# An antibody Fv against mouse Stard4

A loop lysine, the last of three clustered at the end of a strand, marks this site on mouse StAR-related lipid transfer protein 4 (Stard4). Nearby lie a long helix and a loop bearing two leucines. The binder is an antibody Fv.

Target: ASISTKLQNTLIQYHSIKEDEWRVAKKVKDVTVWRKPSEEFNGYLYKAQGVMDDVVNNVIDHIRPGPWRLDWDRLMTSLDVLEHFEENCCVMRYTTAGQLLNIISPREFVDFSYTVGYEEGLLSCGVSVEWSETRPEFVRGYNHPCGWFCVPLKDSPSQSLLTGYIQTDLRGMIPQSAVDTAMASTLANFYSDLRKGLR

Starting design: VH: QVQLQESGPGLVKPSQTLSLTCTVSGYSISSGYYWHWIRQHPGKGLEWIGEIYHSGSTYYNPSLKSLVTISADTSKNQFSLKLSSVTAADTAVYYCAREVDYYDSEGYMDVWGQGTTVTVSS VL: DIQMTQSPSSVSASVGDRVTITCKASQGISSYLAWYQQKPGKAPEPLIYAASSLQSGVPSRFSGSGSGTDFTLTISSLQPEDFATYYCQQSYSTPYTFGQGTKLEIK

A model of the two together, with the target as the first chain:
């Protein structure tokens, strides 16, 4: 199967994991973050869920590679499309700011990105790919299969339910406690930053 | 600094409900992660009963699920165990414990209470 | 449920000896394994988390290793205060489960 088909099927599988297999990692206002051990690496698969006050297409357009991502995502410091295949898929390289007083130094990621329909909404998913060019100011991280499901909220069609699955290997010599703290906080902040960016 | 202390009756009759409370001092339950109940049968190993996150999310050992309730009262900085319809098999030392909030350490309990002995006898 | 099996069930050793205790999981648990020490009449006390990470305040003579299904706890030079029962615990999935214990007697 193609990379995009395998990626999509993996995210659909994560979306099917029963609620009792997840443990709550953080709850901030109306956003819940859960985690479970990852099958891809020695770390956690994170799940986040919350309601967005916008329609699916606009929410996903602000998440997928495009002109809006750097406007609202304060962790992301750059985004370059390296290869463009179709309107709905590309290879991108992005960088992140240092975190926790630079205990987590700036990272770069090179990801395959794929956006596809899911039920009445969309799935925007990604996975890191091999890319030989490196830059000394960044540590190259690796995103295992990850993505965002966004579907209309049944009783309020002007709103969407946004559910994310994230499993990132930050690489380098970082205490695991710092990684886990950063992941939970980053996911909670993602929602509040995105809400600001949607207007 | 952080201390956990179990309290409750030491003797319970069969078919009654066992009710225990863990009082936490030196640390706020709301600042923590998961809070656990574990028991140890006479001369035997340890059995995990269940856990609670301070917001109310609970997870129970499936062998006890229909009989066990864990709850928290953050205003008193306490969490509690109720085990219904007890039998002699529920005789054990009962411990409460705190789970570490970070690291690659799901389910690792870094602070335990002293334990309280509960005997179920007719 | 994941079954945790410890070996040996008991061991007698002298001060200064090197002691190794093993723990085997009935399925892969990655590194989600903890070790606890329990002295008579007391609660279990944490020793090691994540298979090999030493709890703060625990003497460096204690070490843990392993991944997957096979794990070991090693005491490099036994001290009199190490008389206790040792338990492993998996935290890969609920219900969390413990080994049956290994009783260490000092002679």
């Amino acid at each position: 199967a193609s990379i995009s088909t395998k990626l999509q099927n993996t995210l659909i599988q994560y979306h099917s994991i029963k609620e009792d297999e997840w443990r709550v990692a953080k709850k901030v206002k109306d956003v819940t973050v859960w985690r479970k051990p990852s099958e891809e690496f020695n770390g956690y698969l994170y799940k986040a869920q919350g309601v967005m006050d916008d329609v699916v297409n606009n929410v996903i357009d602000h998440i997928r590679p495009g002109p809006w991502r750097l406007d609202w995502d304060r962790l992301m410091t750059s985004l370059d499309v390296l290869e463009h295949f179709e309107e709905n898929c590309c290879v991108m390289r992005y960088t992140t700011a240092g975190q926790l007083l630079n205990i987590i130094s700036p990272r770069e990621f090179v990801d395959f990105s794929y956006t596809v329909g899911y039920e009445e909404g969309l799935l925007s998913c990604g996975v890191s790919v091999e890319w030989s060019e490196t830059r000394p100011e960044f540590v190259r991280g690796y995103n295992h299969p990850c993505g965002w499901f966004c579907v209309p909220l049944k009783d309020s069609p002007s709103q969407s339910l946004l559910t994310g699955y994230i499993q990132t290997d930050l690489r380098g010599m970082i205490p695991q406690s710092a990684v886990d703290t950063a992941m939970a906080s980053t996911l909670a902040n993602f929602y509040s930053d995105l809400r600001k960016g949607l207007r | 600094q952080v201390q956990l202390q179990e309290s409750g009756p030491g003797l319970v009759k069969p078919s009654q409900t066992l009710s225990l409370t863990c009082t936490v001092s030196g640390y706020s339950i709301s600042s923590g992660y998961y809070w656990h109940w574990i028991r140890q049968h006479p001369g035997k190993g340890l059995e995990w009963i269940g856990e609670i996150y301070h917001s109310g999310s609970t997870y129970y050992n499936p062998s006890l699920k229909s009989l066990v309730t864990i709850s928290a009262d953050t205003s008193k900085n306490q969490f509690s165990l109720k085990l219904s319809s007890v039998t002699a098999a529920d005789t054990a030392v009962y411990y409460c414990a705190r789970e570490v909030d970070y690291y690659d350490s799901e389910g690792y309990m870094d602070v335990w209470g002293q334990g309280t002995t509960v005997t179920v006898s007719s | 449920d994941i079954q945790m099996t410890q070996s040996p069930s008991s061991v007698s050793a002298s001060v200064g000896d090197r002691v190794t205790i093993t723990c085997k999981a009935s399925q892969g648990i990655s590194s989600y394994l903890a070790w606890y020490q329990q002295k008579p009449g007391k609660a279990p006390e944490p020793l090691i988390y994540a298979a090999s990470s030493l709890q703060s305040g625990v003497p460096s003579r204690f070490s843990g290793s392993g991944s997957g299904t096979d794990f070991t706890l090693t005491i490099s030079s036994l001290q009199p205060e190490d008389f206790a029962t040792y338990y492993c615990q998996q935290s890969y999935s609920t219900p969390y489960t413990f080994g049956q214990g290994t009783k260490l007697e000092i002679k």

That lysine is K29. Numbering is sequential along each chain, not by an antibody scheme. Every structure and every change in binding here is predicted, and none is measured.

## Heavy-chain 104 and the leucine loop

Mutant 1 makes the heavy-chain swaps H36G, E51S and D104F. The starting design cannot be placed reliably on Stard4, so the old contacts are unknown. The mutant ranks far better and becomes the working design. F104 lies against target L100, T181, A182 and S185, while G36 and S51 make no lasting contact. The smaller residues may give the binding loops room to settle, but no swap is isolated.

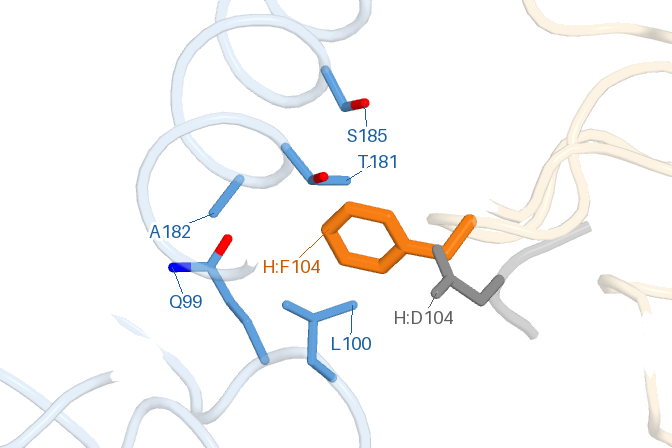
Heavy-chain D104F near target L100, T181 and S185, with the old side chain gray, the new one orange and target residues blue. Only one of the repeated predictions is pictured each time, with dashes for its possible hydrogen bonds; only those that persist from model to model count as bonds in the text.

Mutant 2 combines heavy-chain F104W with light-chain S30N and S53Y. F104 occupies the patch just described, S30 hydrogen-bonds to target T181, and S53 has no steady partner. Predicted affinity is far lower. W104 keeps target L100 and T181 but loses A182 and S185. N30 bonds to the target's A25 backbone, and Y53 reaches its L101 and I103. The indole may fit poorly between loop and helix.

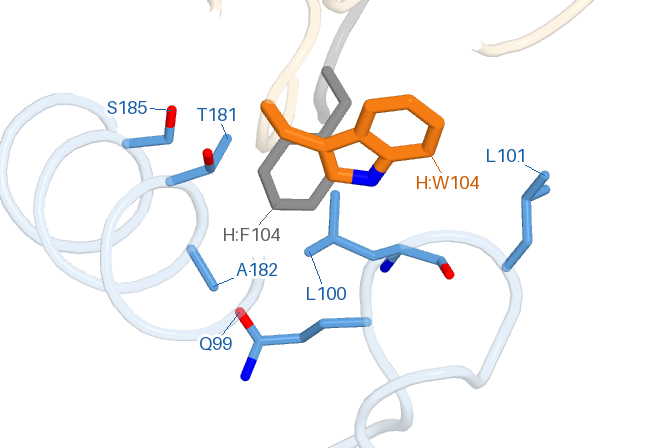
Heavy-chain F104W beside target L100, T181 and S185.

Mutant 3 repeats those light-chain swaps with heavy-chain F104L, replacing the same contacts. It too scores far below the working design. Leucine also reaches only target L100 and T181, suggesting that hydrophobicity alone is insufficient here.

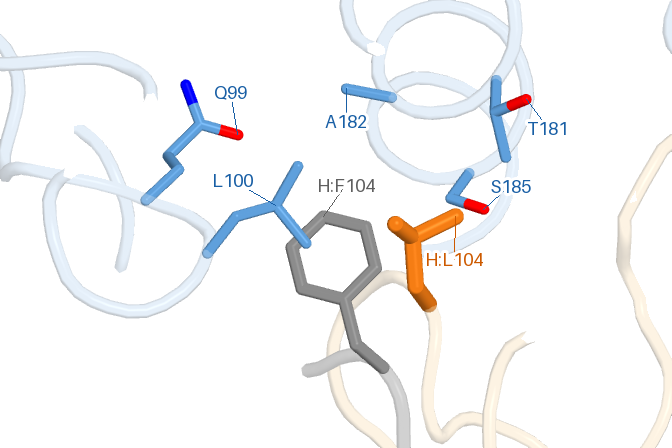
Heavy-chain F104L beside target L100, T181 and A182.

Mutant 4 pairs light-chain S30N and S53Y with heavy-chain F104D, again removing the ring from the loop and helix. It ranks better, and all three swaps carry forward. The restored aspartate rests on target Q99 and hydrogen-bonds to the backbone of L100. With identical light chains, aspartate beats tryptophan and leucine, probably because its carboxylate can accept that bond.

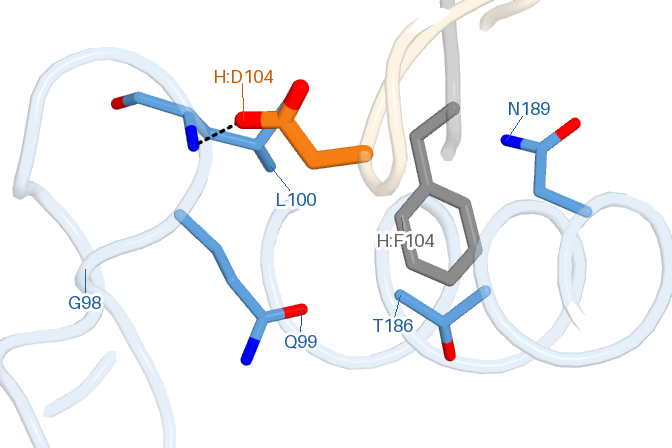
Heavy-chain F104D near target G98, Q99 and L100.

## Around target R74 and the helix

Mutant 5 is heavy-chain Y103W. The tyrosine contacts target R74, L75 and A97, bonds to the G98 backbone, and uses its own backbone to bond to N189. The swap ranks far worse. Tryptophan keeps the packing and adds target Q99, but both hydrogen bonds disappear. Its bulk probably displaces the loop.

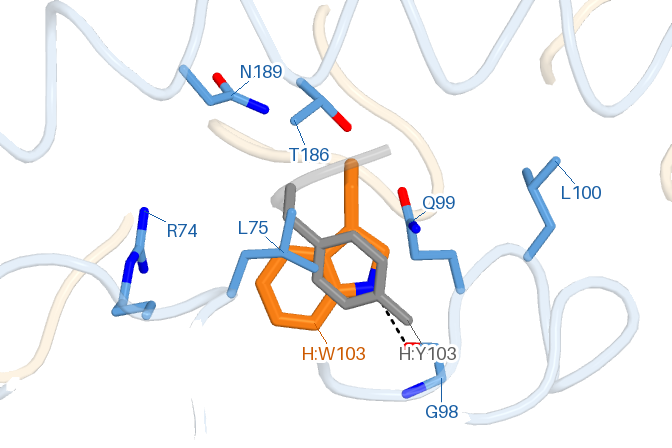
Heavy-chain Y103W among target R74, L75, G98 and N189.

Mutant 6 makes heavy-chain S57N, at a position with no steady contact, and light-chain N30W, where asparagine bonds to the target's A25 backbone. Predicted affinity falls sharply. W30 covers target A25, R35, D180 and T181, and N57 grazes the target's R195 and R199. Heavy-chain Y103 loses its packing on target R74 and A97, so the pose may shift, but the contacts do not identify the swap responsible.

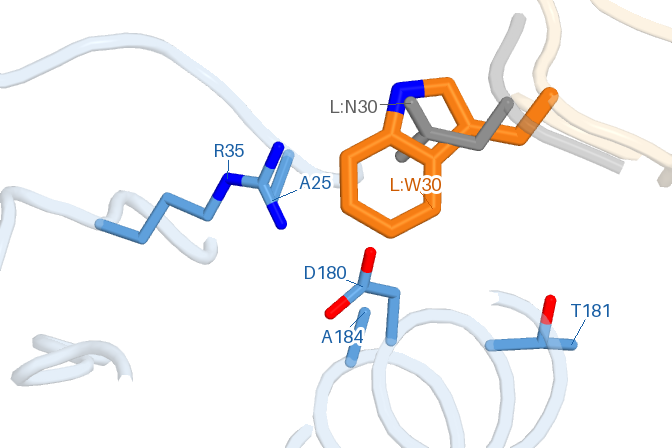
Light-chain N30W near target A25, R35, D180 and T181.

Mutant 7 joins heavy-chain Y34F with light-chain S91A. Y34 lies against target K29 and K196, and the S91 backbone bonds to target K26. The pair scores far below the working design. A91 keeps its bond, but F34 loses target K196, as do heavy-chain Y53 and D101. The tyrosine hydroxyl may help organize contacts around that lysine, though it is not tested alone.

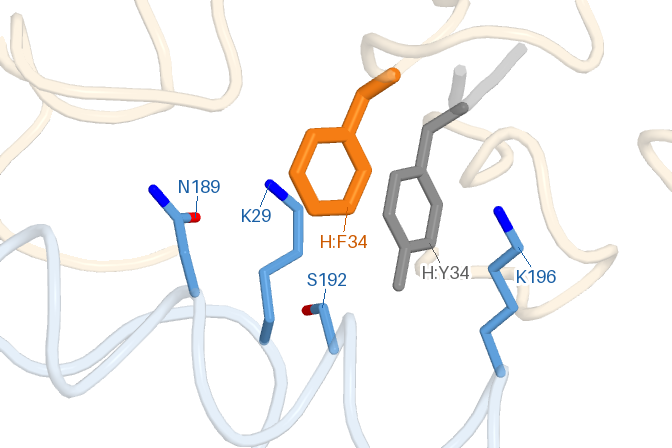
Heavy-chain Y34F near target K29, S192 and K196.

Mutant 8 carries heavy-chain D104E and S105G. D104 holds target Q99 and the L100 backbone, while S105 only brushes target N189. It ranks far worse. Glutamate retains the backbone bond, but heavy-chain D101 loses its salt bridge to target K196, and heavy-chain Y103 comes off target R74. A longer side chain, a flexible glycine or both may unsettle CDR-H3.

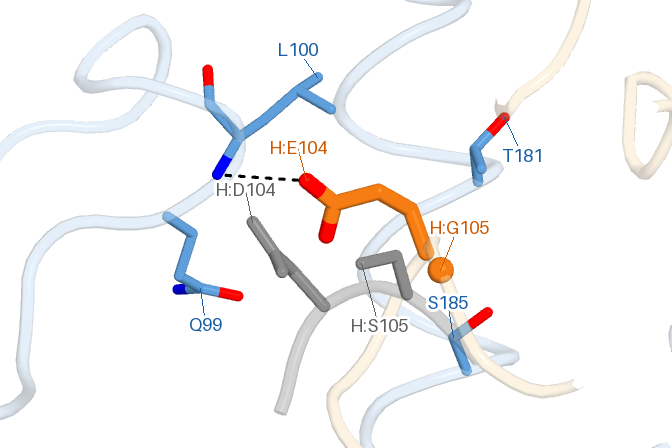
Heavy-chain D104E and S105G near target Q99, L100 and S185.

## Aromatic side chains along the helix and strand

Mutant 9 combines heavy-chain S57N with light-chain N30Y and Y92W. S57 has no steady partner, N30 bonds to the target's A25 backbone, and Y92 runs along target V24 through K27. Predicted affinity is higher, making this the working design. Y30 lies on target D180 and T181, and N57 skims target R195 and K196. W92 bonds to the target's A25 backbone and spans its K26, T181 and A184. Bridging strand and helix with aromatic rings plausibly helps, though the credit cannot be divided.

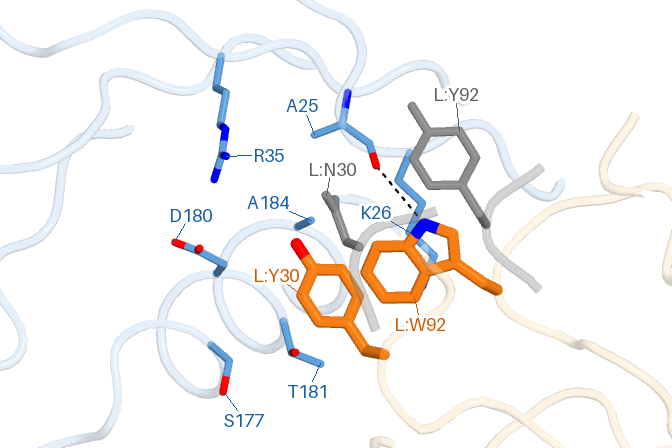
Light-chain Y92W and N30Y near target K26, D180, T181 and A184.

Mutant 10 tests heavy-chain T58H and Y103M. T58 grazes target D30, whereas Y103 nestles against target R74, L75, T186 and N189. The mutant ranks worse. H58 remains peripheral, M103 contacts only target Q99, and heavy-chain D104 loses target L100. Losing the ring's broad packing is the likelier cause.

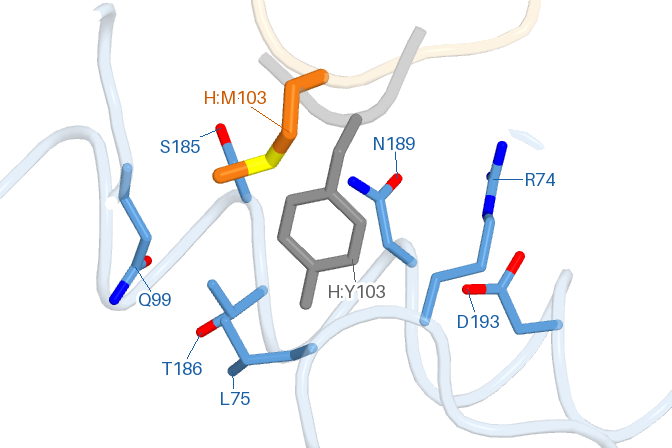
Heavy-chain Y103M among target R74, L75, Q99 and N189.

Mutant 11 makes heavy-chain D101H with light-chain Y32D and W92Y. D101 forms salt bridges with target R74 and K196, Y32 lightly touches target K26, T181 and S185, and W92 links strand and helix. It scores far below the working design. No reliable pose remains to inspect, but removing an acid from between two positive charges is a plausible cost.

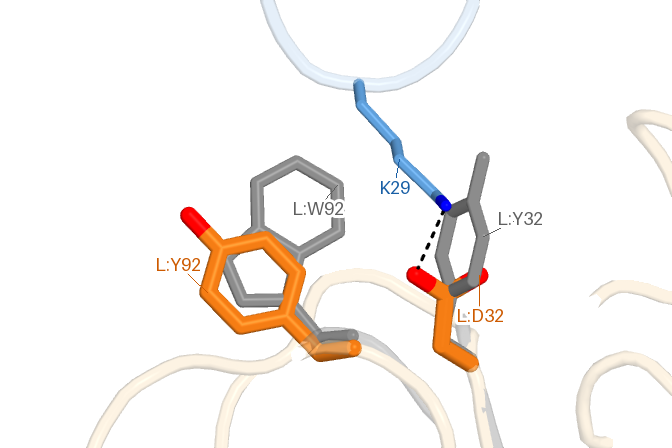
Light-chain W92Y and Y32D, with target K29.

Mutant 12 groups heavy-chain N57S with light-chain A50K and W92Y. N57 skims target R195 and K196, A50 has no steady contact, and W92 spans target K26, T181 and A184. Predicted affinity is much lower, and the pose is again uncertain. Both of these mutants lack W92, but earlier designs dock with tyrosine there, so the accompanying swaps may matter too.

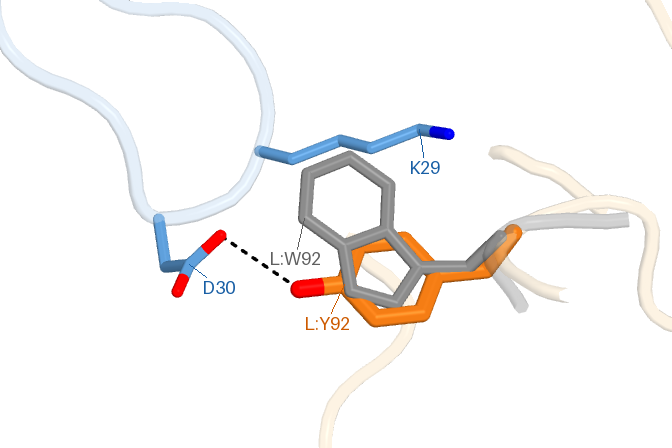
Light-chain W92Y, with target K29 and D30.

## Heavy-chain 106, target K26 and the periphery

Mutant 13 brings heavy-chain Y102E, S105I and E106Y together with light-chain K24R and Y53T. Y102 grazes target R74, E106 forms a salt bridge with target K26, and Y53 rests on target L101. The other two lack steady contacts. It ranks slightly better, and all five swaps carry forward. Y106 hydrogen-bonds to target K26, E102 stays marginal, and I105, R24 and T53 make no lasting contact. Light-chain Y32 gains target T181 and S185, which may explain the small advantage.

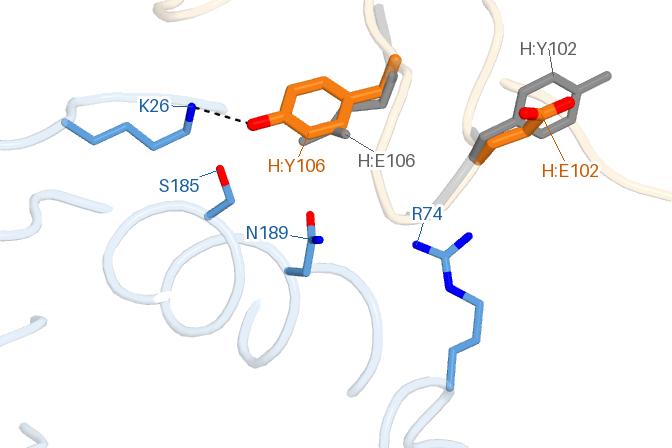
Heavy-chain E106Y and Y102E near target K26, R74 and N189.

Mutant 14 makes heavy-chain Y106E with light-chain R24K and A34V. Of the old residues, only Y106 touches the target, at K26. The ranking is essentially unchanged. E106 restores the salt bridge and bonds to target N189, while heavy-chain Y103 loses its own bond there, perhaps an even trade.

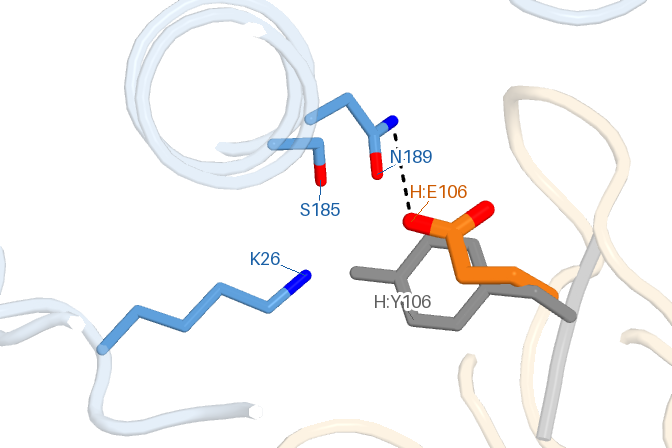
Heavy-chain Y106E near target K26, S185 and N189.

Mutant 15 pairs heavy-chain G36H with Y106E. G36 has no steady target contact, and Y106 bonds to target K26. This one ranks far worse. E106 forms its salt bridge and H36 stays off the target, yet heavy-chain Y34 loses target K196 and heavy-chain D101 loses its backbone bond to target R74. Since mutant 14 tolerates Y106E, histidine is the likely cause, perhaps by crowding the loops from within.

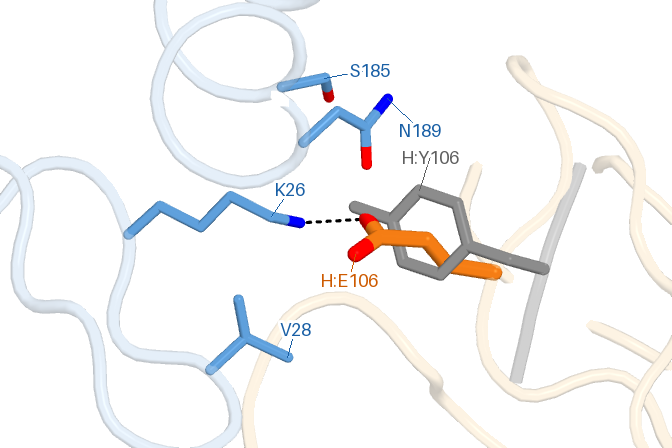
Heavy-chain Y106E near target K26, V28 and N189.

Mutant 16 combines heavy-chain Y106E, at the bond to target K26, with light-chain Y30W, where tyrosine covers target D180 and T181. Predicted affinity is about the same. W30 adds target S177 and E106 bonds to target N189, while light-chain Y32 loses its hold on the helix. The gains and losses may cancel.

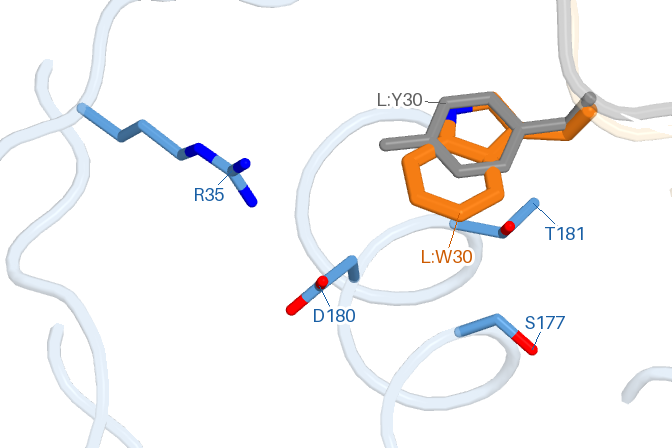
Light-chain Y30W beside target S177, D180 and T181.

Mutant 17 makes heavy-chain E102T and Y106E, replacing a glancing contact with target R74 and the bond to target K26. It scores roughly level with the working design. T102 is just as marginal, and E106 bonds to target N189. Position 102 apparently needs no negative charge.

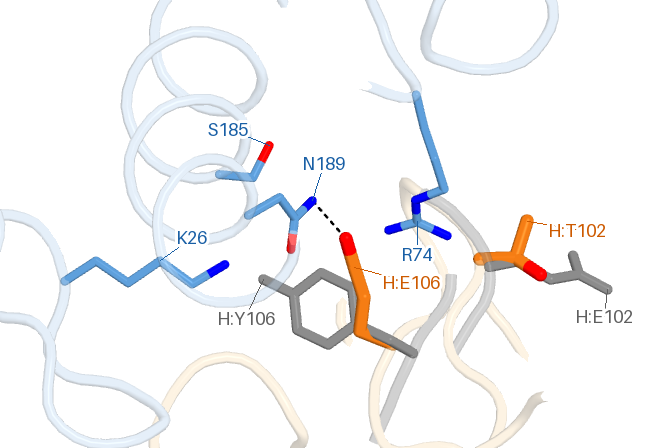
Heavy-chain Y106E and E102T near target K26, R74 and N189.

Mutant 18 joins heavy-chain Y106E with light-chain G28E and S93Y. Y106 bonds to target K26, S93 bonds to the target's K27 backbone, and G28 has no steady partner. The ranking hardly moves. E106 engages target K26 and N189, and E28 stays clear. Y93 exchanges the hydrogen bond for packing on target K26 and K27, seemingly of similar value.

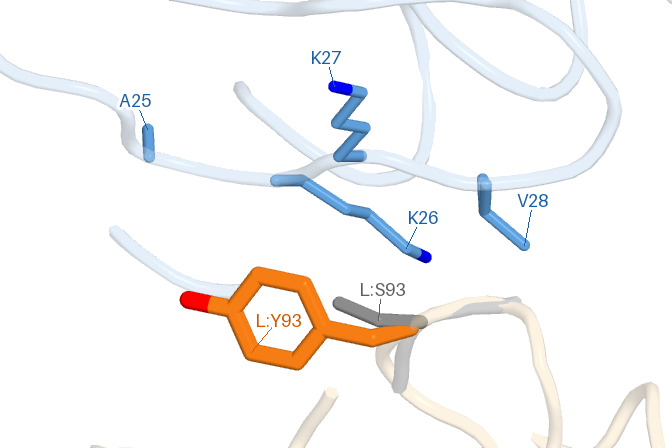
Light-chain S93Y along target A25, K26, K27 and V28.

## The whole interface

The best design is mutant 13, which ranks far better than the start and has a confidently predicted interface. It carries heavy-chain H36G, E51S, S57N, Y102E, S105I and E106Y, with light-chain K24R, S30Y, S53T and Y92W.

Final design: VH: QVQLQESGPGLVKPSQTLSLTCTVSGYSISSGYYWGWIRQHPGKGLEWIGSIYHSGNTYYNPSLKSLVTISADTSKNQFSLKLSSVTAADTAVYYCAREVDEYDIYGYMDVWGQGTTVTVSS VL: DIQMTQSPSSVSASVGDRVTITCRASQGIYSYLAWYQQKPGKAPEPLIYAASTLQSGVPSRFSGSGSGTDFTLTISSLQPEDFATYYCQQSWSTPYTFGQGTKLEIK

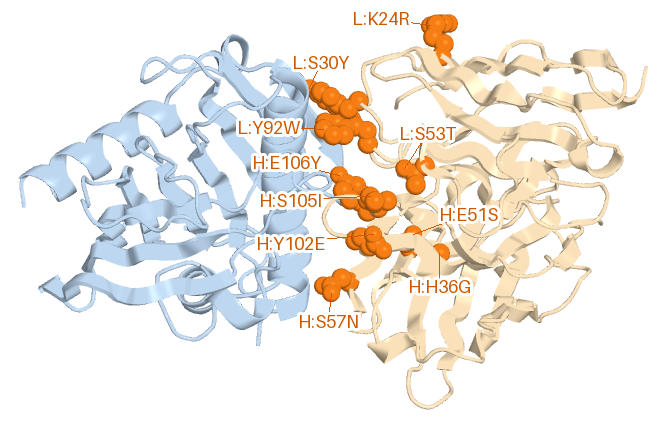
The final complex, with Stard4 pale blue, the binder pale orange and side chains that differ from the start as orange spheres.

The predictions favor acids and tyrosines around the target's basic residues. Heavy-chain E99 pairs with target K29, heavy-chain D101 bridges target R74 and K196, and heavy-chain Y34 lies against both lysines. In CDR-H3 they also favor tyrosine at 103, against target R74, L75 and N189, and a short aspartate at 104 for the target's L100 backbone.

On the light chain, they favor an aromatic ring at 30 over the helix together with tryptophan at 92 between helix and strand, while T94 pairs with the target's K27 backbone. Behind the interface, heavy-chain 36 appears best kept small. Heavy-chain 102 and 106 and light-chain 93 allow some variety.

The predictions disfavor tryptophan at heavy-chain 103 and tryptophan or leucine at 104. Less certainly, because the swaps come in groups, they also disfavor heavy-chain M103, E104 and F34, and combinations that remove heavy-chain D101 or light-chain W92. Added packing is a poor bargain in these models when it loosens the contacts around target R74 and K196.